# Mutating a minibinder against 40S ribosomal protein S5-B

The binder covers a largely helical, hydrophobic surface of 40S ribosomal protein S5-B from Dikarya, a protein of the small ribosomal subunit. Aliphatic side chains make up much of this surface, with polar and basic residues around them.

Target sequence: MFHGRNNGKKLMAVRIVQHAFEIIHLLTDLNPIQVLVDAVVNTGPREDSTRIGSAGTVRRQAVDVSPLRRVNQAIALITTGARESAFRNVKTIAECLADELVNAAKGSSNSYAIKKKDELERVAKSNR

Starting binder, 64 residues: EEEISFKEFLEIIKEKIKEGEFSKEEKIIGLIGGAILALMFNEEENIEEAIELTFEEIIKIKKQ

Predicted complex (target, then binder):
Amino acid sequence: MFHGRNNGKKLMAVRIVQHAFEIIHLLTDLNPIQVLVDAVVNTGPREDSTRIGSAGTVRRQAVDVSPLRRVNQAIALITTGARESAFRNVKTIAECLADELVNAAKGSSNSYAIKKKDELERVAKSNR
Amino acid sequence: EEEISFKEFLEIIKEKIKEGEFSKEEKIIGLIGGAILALMFNEEENIEEAIELTFEEIIKIKKQ
């Protein structure tokens, strides 16, 4: 018998995402998957700095980011933004996630993920 | 406290994909993005099964 929570059968985080999708549909009248796809495309950095060298001073070099890594980084940025907003706000995590996704899909600088993506690409561009 | 399984969530994503007009690549992005999003909030769960389920769905899309 396993201690603690049920493995792989019940996921509270899945309910959060489901609720966020419902909120997106209510706010925009759009397919929430379309909003998600647009947000990922807008927030996935095409270039990122990769640490090269080991002798103390590190010179970052721009490298192309693989398609899967772009999706993973985009989602990581989006979830970080949603959590930061929920921590400082009375809104639920699902509301914050929905707002972040909608803003990221629009390319709005109100999105944490858009701001961080632009910062990462600016740094990568300056290293070229 | 209404909870659904990751498998049930993937079915919801698949339904939303069918309702829209998505290229094959956009279907894969939506599926992977939704799956990773759910897993990012649920790091203490058994994510290996969830990854395998998602991979199976990606293979089906690529075979279309």

The binder's first helix lies against target Val14, Val17, Phe21 and Ile33. Its second runs from target Val37 past Leu68 and Ile75 to Ile93 and Leu97, while its third makes no steady contact at the outset.

All structures here are computed, as is every verdict on whether a change helps, harms or preserves binding; nothing is measured. Each mutant is made from the binder that is the best design so far, and is compared with it.

## Isoleucine 36 to tyrosine

This mutant is a better predicted binder, and Tyr36 is carried forward. On the binder's second helix, the tyrosine rests against target Asn72 and Ile75, as the isoleucine did. The partners are unchanged, so the gain may come from a broader ring covering them more fully.

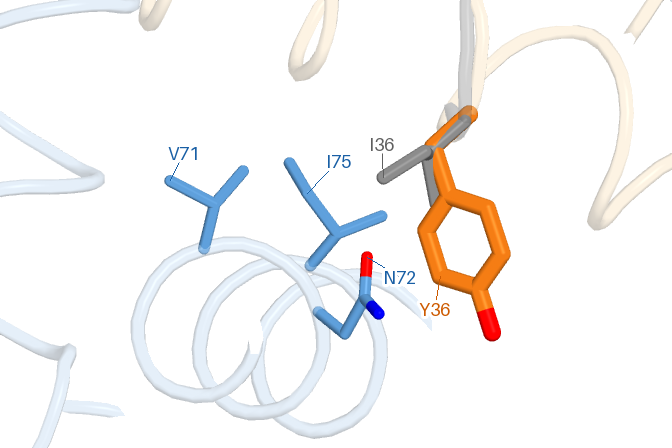
Isoleucine 36 to tyrosine beside target Val71, Asn72 and Ile75, with the old side chain gray, the new one orange and target residues blue. Dashes in these pictures mark polar contacts in a single prediction; the text follows the consensus of the predictions, so the two can differ.

## Lysine 16 to tyrosine, glycine 34 to valine and alanine 38 to valine

Predicted affinity increases, and all three mutations are kept. Binder Tyr16 retains the lysine's backbone hydrogen bond to target Asn31 and its contacts with Pro32 and Ile33, and now also packs against Asn31. On the second helix, Val34 reaches target Phe21, where glycine only grazed Leu36, and Val38 adds target Val17 to the alanine's contact with Val14.

Elsewhere, binder Ile4 gains target Gln18, binder Ile13 gains Phe21, and binder Phe6 moves from Leu11 to Val14. Fuller hydrophobic packing is a plausible cause, though no single mutation can be credited.

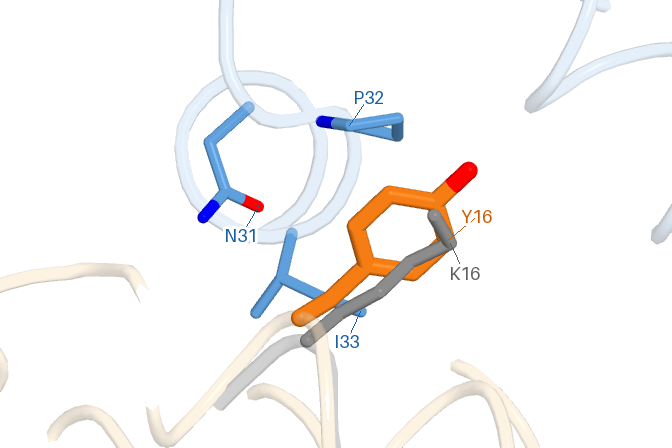
Lysine 16 to tyrosine, with target Asn31, Pro32 and Ile33.

## Isoleucine 32 to leucine and phenylalanine 55 to lysine

The mutant ranks about the same and is not adopted. Leucine, an isomer of isoleucine, meets the same target residues, Leu68 and Val71. Position 55, on the binder's third helix, has no steady target contact with either side chain.

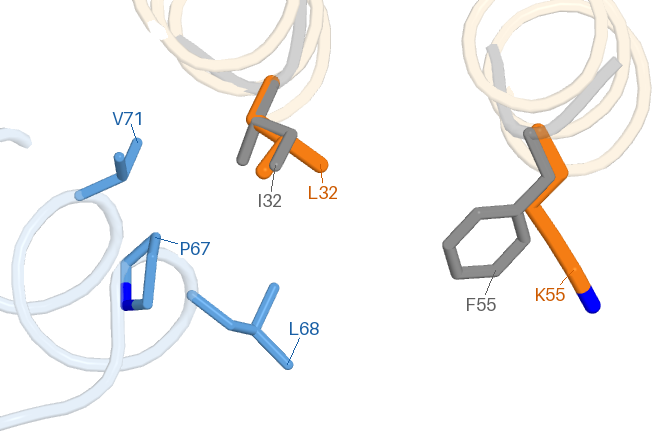
Isoleucine 32 to leucine and phenylalanine 55 to lysine, with target Pro67, Leu68 and Val71.

## Glutamate 26 to lysine, isoleucine 32 to leucine and lysine 62 to leucine

The modelled interaction is essentially unchanged, and the best design so far stands. Binder residue 26 touches target Val37 with either charge, presumably through the carbon stretch that both side chains share. Leu32 keeps target Leu68 and Val71, and binder residue 62 remains clear of the interface.

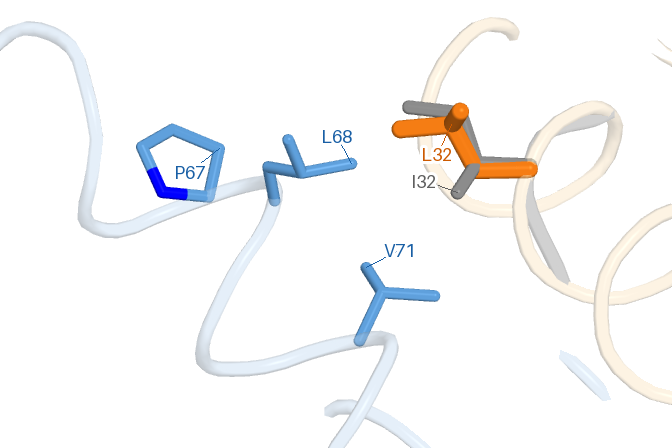
Isoleucine 32 to leucine, with target Pro67, Leu68 and Val71.

## Isoleucine 4 to tryptophan, serine 5 to glutamate and asparagine 46 to threonine

These loop mutations give a poorer predicted binder and are dropped. Binder Ile4 lies against target Val14 and Gln18, whereas tryptophan finds no steady partner. Glu5 trades the serine's contact with target Gly8 for a salt bridge to Arg15, and Thr46, replacing a residue with no steady contact, only brushes target Leu11. The new ion pair may not repay the lost packing.

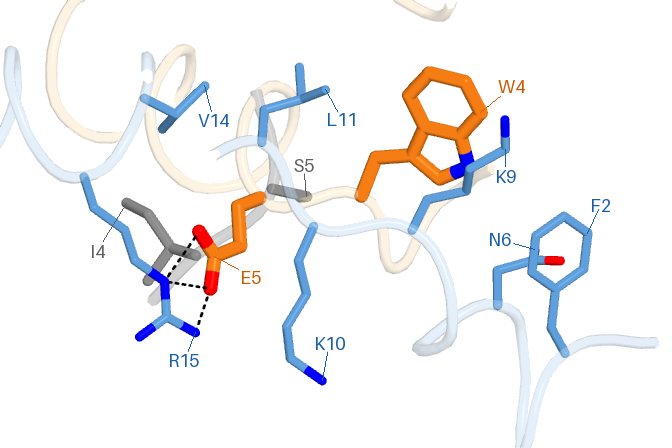
Isoleucine 4 to tryptophan and serine 5 to glutamate, with the old binder laid onto the new pose, near target Lys10, Leu11, Val14 and Arg15.

## Glutamate 26 to lysine and asparagine 42 to leucine

Predicted affinity decreases, so the pair is discarded. Binder residue 26 still meets target Val37. In the loop after the second helix, Leu42 settles against target Ala13, where asparagine only skims Leu11 and Ala13. These contacts do not explain the decline.

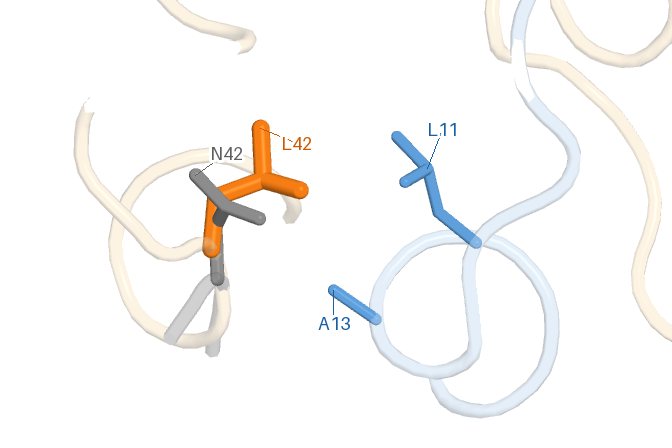
Asparagine 42 to leucine, with target Leu11 and Ala13.

## Glutamate 26 to lysine and phenylalanine 55 to lysine

The ranking holds level, and neither mutation is kept. Binder Lys26 preserves the contact with target Val37, while Lys55 stays off the target. Since Lys26 does no evident harm here, suspicion for the preceding decline falls on Leu42.

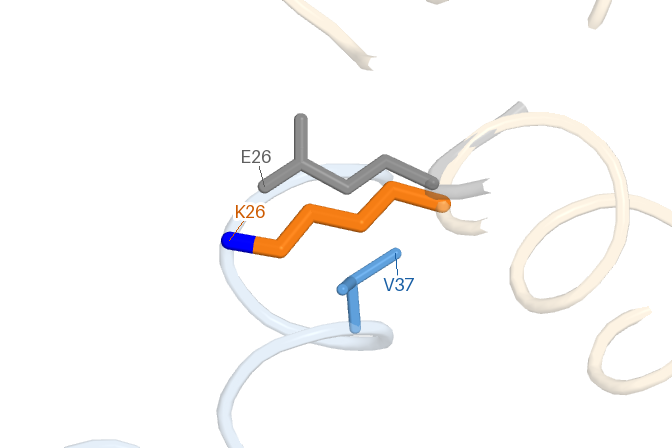
Glutamate 26 to lysine, with target Val37.

## Isoleucine 4 to valine, glutamate 25 to alanine and valine 38 to isoleucine

This mutant ranks lower and is set aside. The shorter Val4 holds target Val14 but loses Gln18, and neighbouring binder Glu3 leaves target Lys10. Ala25 gives up a faint contact with target Arg70, while Ile38 meets the same Val14 and Val17 as valine. A looser binder N-terminus could be responsible, although crowding at position 38 is also possible.

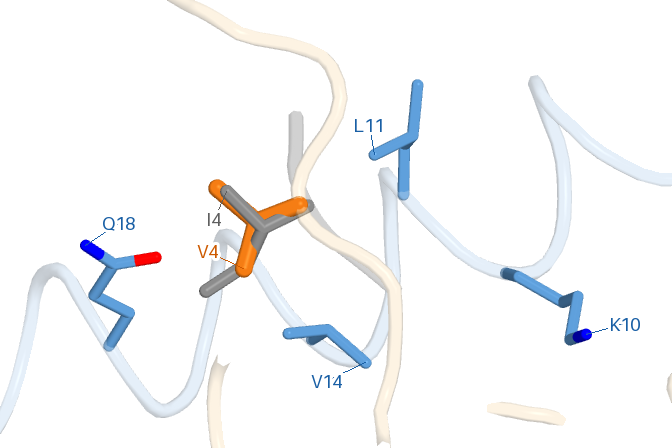
Isoleucine 4 to valine, with target Lys10, Leu11, Val14 and Gln18.

## Serine 5 to leucine, leucine 37 to glutamine and phenylalanine 41 to tryptophan

The modelled interaction gets far weaker, and the mutant is rejected. Binder Leu37 sits among target Val17, Phe21, Leu36, Ile75 and Leu97. Glutamine gains a hydrogen bond to target Thr79 but loses Phe21 and Leu36. Trp41 keeps the phenylalanine's partners, including target Ile93 and Leu97, and adds Ala82. Leu5 lies on target Leu11 and Val14, where serine touched Gly8.

The whole binder shifts, and its Glu3, Ile4 and Phe6 lose target Lys10, Gln18 and Val14, respectively. Burying a polar amide and enlarging a well-enclosed ring could each disturb the fit, but their effects cannot be separated.

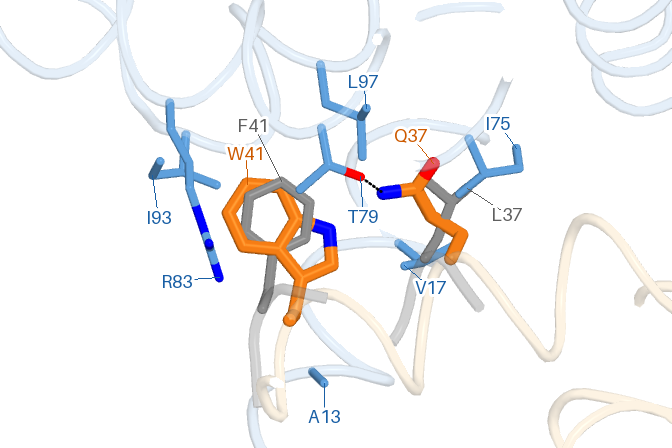
Phenylalanine 41 to tryptophan and leucine 37 to glutamine, with target Ala13, Val17, Ile75, Thr79, Arg83, Ile93 and Leu97.

## Tyrosine 16 to phenylalanine, phenylalanine 22 to leucine and glutamate 49 to tryptophan

The combination ranks worse and is not kept. Binder Phe16 preserves the tyrosine's contacts, including the backbone hydrogen bond to target Asn31, and Leu22 still meets target Ile33 and Gln34. Trp49 rests on target Asn7 and Leu11, where glutamate only grazes Asn7 and Gly8. Binder Ile17, however, loses target Ile33, hinting at thinner coverage of that hydrophobic residue.

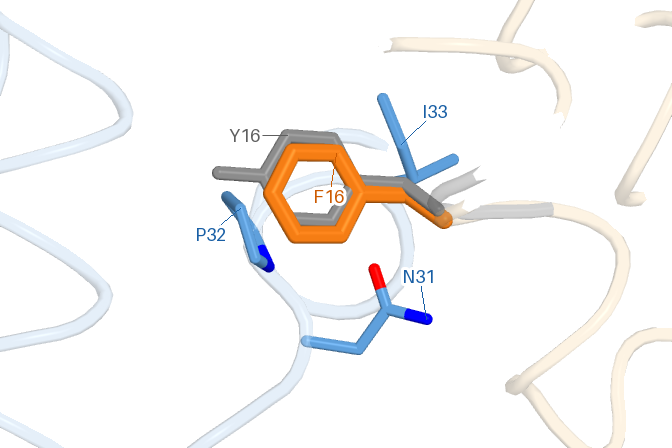
Tyrosine 16 to phenylalanine, with target Asn31, Pro32 and Ile33.

## Isoleucine 32 to leucine

On its own, this mutation leaves predicted affinity about where it was, and isoleucine stays. Binder Leu32 keeps target Leu68 but loses Val71 in this model, apparently at little cost.

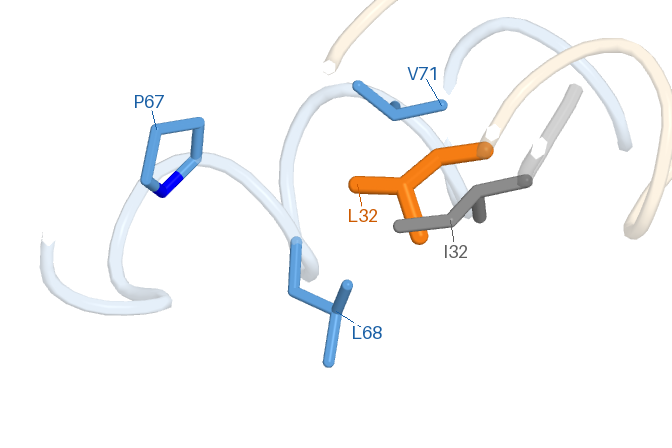
Isoleucine 32 to leucine, with target Pro67, Leu68 and Val71.

## Lysine 62 to leucine

The mutant ranks much like the best design so far, which is retained. Near the end of the binder's third helix, neither side chain steadily touches the target, so the added hydrophobic surface has no partner there.

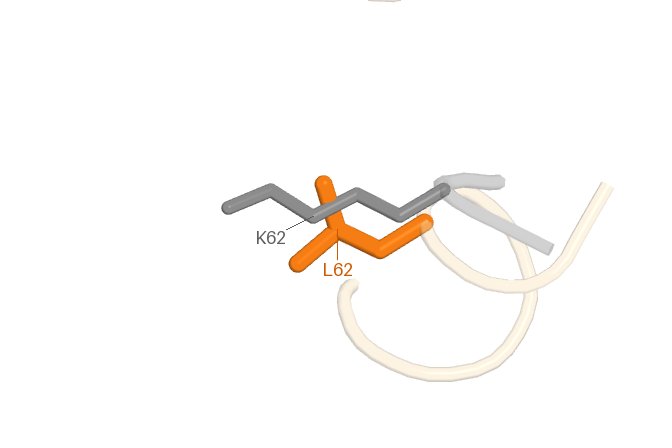
Lysine 62 to leucine, with no target residue close enough to be drawn.

## Phenylalanine 6 to lysine and asparagine 42 to threonine

The result is a poorer predicted binder, and both mutations are dropped. Binder Phe6 covers target Val14, whereas lysine gives this up and brings a positive charge near target Lys10. Thr42, like asparagine, makes only glancing contacts. Binder Glu3 also loses target Lys10, and binder Phe9 loses Phe21. Charge repulsion and lost packing are likely contributors.

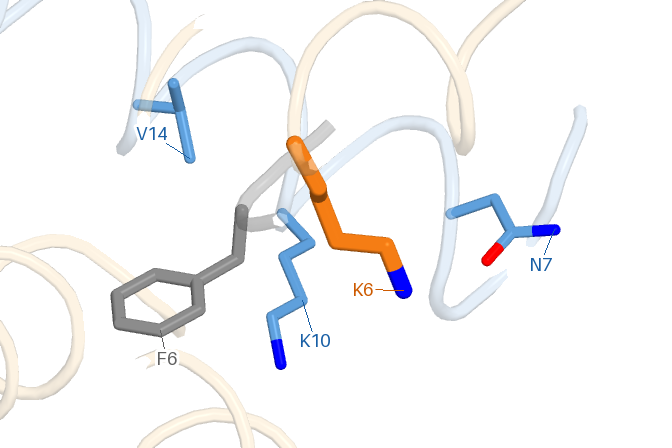
Phenylalanine 6 to lysine, with target Asn7, Lys10 and Val14.

## Glutamate 26 to lysine and alanine 50 to isoleucine

The modelled interaction gets stronger, and this mutant becomes the best design so far. The contacts offer no explanation: binder residue 26 still touches target Val37, and residue 50, on the third helix, has no steady target contact before or after. Earlier Lys26 mutants bring no gain, so Ile50 may help indirectly through the binder's own packing, but it is never tested alone.

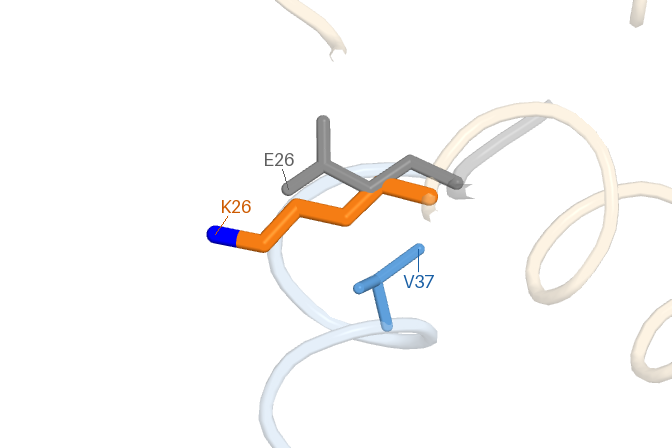
Glutamate 26 to lysine, with target Val37.

## Phenylalanine 9 to leucine, phenylalanine 22 to tyrosine and isoleucine 32 to phenylalanine

Predicted affinity decreases, and the mutant is abandoned. Binder Leu9 keeps target Val14, Val17 and Gln18 but falls short of Phe21. Tyr22 retains target Ile33 and Gln34 and adds hydrogen bonds to Gln34, including its backbone. Phe32 holds target Leu68 but not Val71, while binder Tyr36 loses Leu68 and binder Leu37 loses Leu36. The new polar bonds seem insufficient to offset these scattered hydrophobic losses.

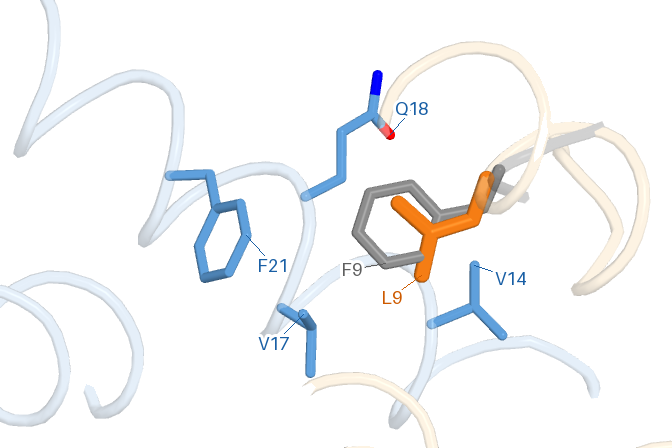
Phenylalanine 9 to leucine, with target Val14, Val17, Gln18 and Phe21.

## Isoleucine 4 to leucine, isoleucine 32 to valine and tyrosine 36 to tryptophan

This mutant ranks about level and is not adopted. Binder Leu4 only brushes the target, where isoleucine rests on Gln18, and Val32 keeps target Leu68 and Val71. Tyr36 by now also reaches those residues, whereas tryptophan meets only target Asn72 and Ile75. Either ring may suffice if it covers this pair.

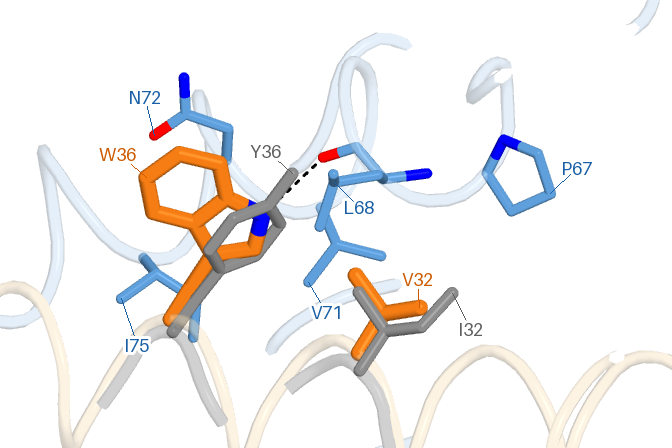
Tyrosine 36 to tryptophan and isoleucine 32 to valine, with target Pro67, Leu68, Val71, Asn72 and Ile75.

## Isoleucine 32 to leucine and lysine 63 to asparagine

Predicted affinity is preserved, and neither mutation is carried forward. Binder Leu32 again meets target Leu68 and Val71, while residue 63, near the binder's C-terminus, has no steady target contact in either form.

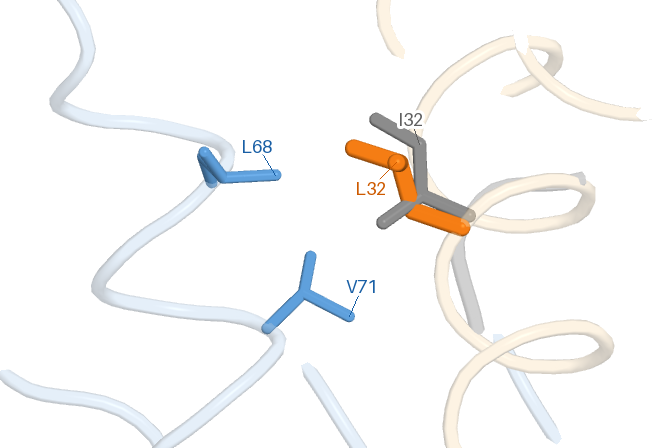
Isoleucine 32 to leucine, with target Leu68 and Val71.

## Asparagine 46 to aspartate

The ranking scarcely moves, so asparagine remains. In the best design so far, this binder loop residue lies against target Lys10. Aspartate forms no steady contact despite its complementary charge, suggesting that the original contact contributes little.

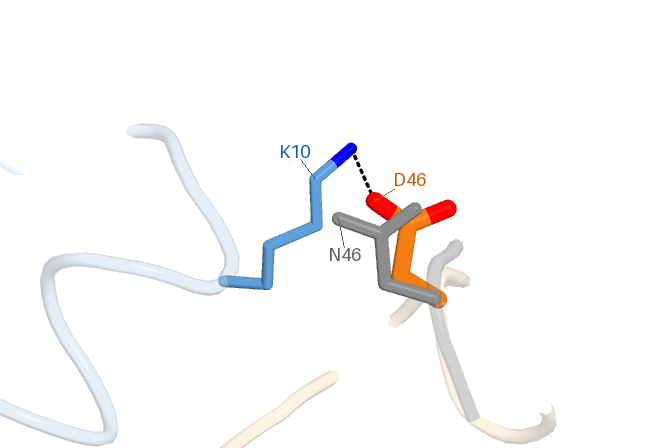
Asparagine 46 to aspartate, with target Lys10.

## Isoleucine 32 to leucine in the Lys26 and Ile50 background

The modelled interaction is about as strong as before, and isoleucine is retained. Both side chains meet target Leu68 and Val71. Binder Phe55 gains target Leu68 while binder Ile29 loses Val71, a rearrangement with no evident net effect.

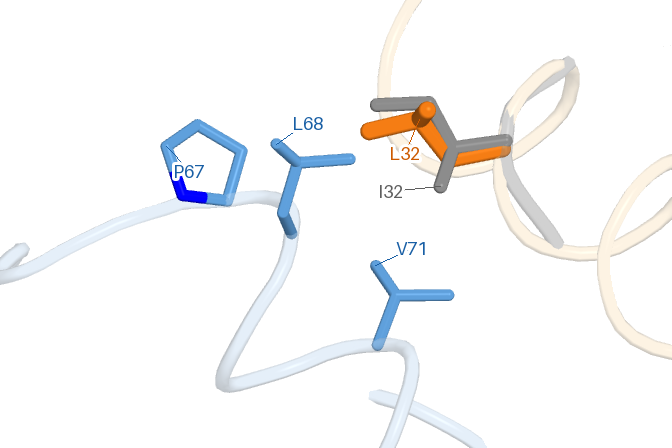
Isoleucine 32 to leucine, with target Pro67, Leu68 and Val71.

## The resulting design and the target's preferences

The best design overall carries Tyr16, Lys26, Val34, Tyr36, Val38 and Ile50. It ranks far better than the starting binder, and its interface is predicted with confidence.

Final binder: EEEISFKEFLEIIKEYIKEGEFSKEKKIIGLIGVAYLVLMFNEEENIEEIIELTFEEIIKIKKQ

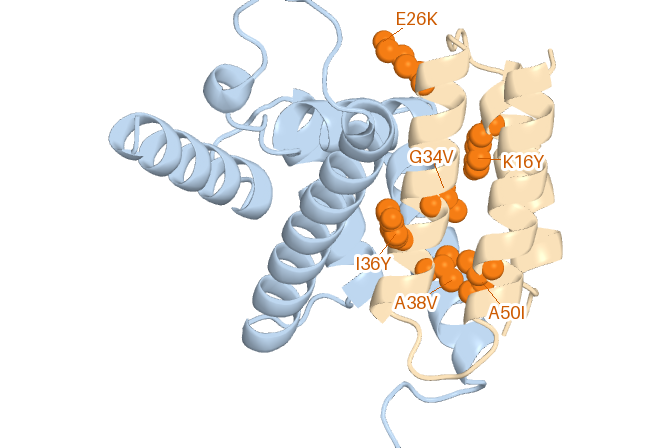
The final complex, with the target pale blue, the binder pale orange and side chains that differ from the start as orange spheres.

The predictions favor continuous hydrophobic coverage by the binder's first two helices. Binder Leu37 and Phe41 occupy the patch lined by target Val17, Ile75, Ile93 and Leu97, with Met40 alongside making a backbone hydrogen bond to target Arg83. Binder Phe6, Phe9, Val34 and Val38 cover target Val14, Val17 and Phe21, while binder Ile13, Tyr16, Ile17 and Phe22 surround target Ile33.

An aromatic ring at binder position 36, over target Asn72 and Ile75, has the most direct support, since tyrosine improves the ranking on its own. Position 32 accepts isoleucine or leucine, and apparently valine, against target Leu68. Position 26 tolerates either charge, and positions 55, 62 and 63 appear permissive.

The changes to avoid are less certain, because each comes in combination with others. The predictions argue against a polar residue at binder position 37 together with a larger ring at 41, a positive charge at 6 beside target Lys10, and smaller side chains at 9 and 22. They also favor keeping Ile4 over tryptophan or valine, and keeping Asn42. Every mutant whose new side chains add a hydrogen bond or salt bridge while packing is lost ranks lower, so preserving hydrophobic fit appears to come first.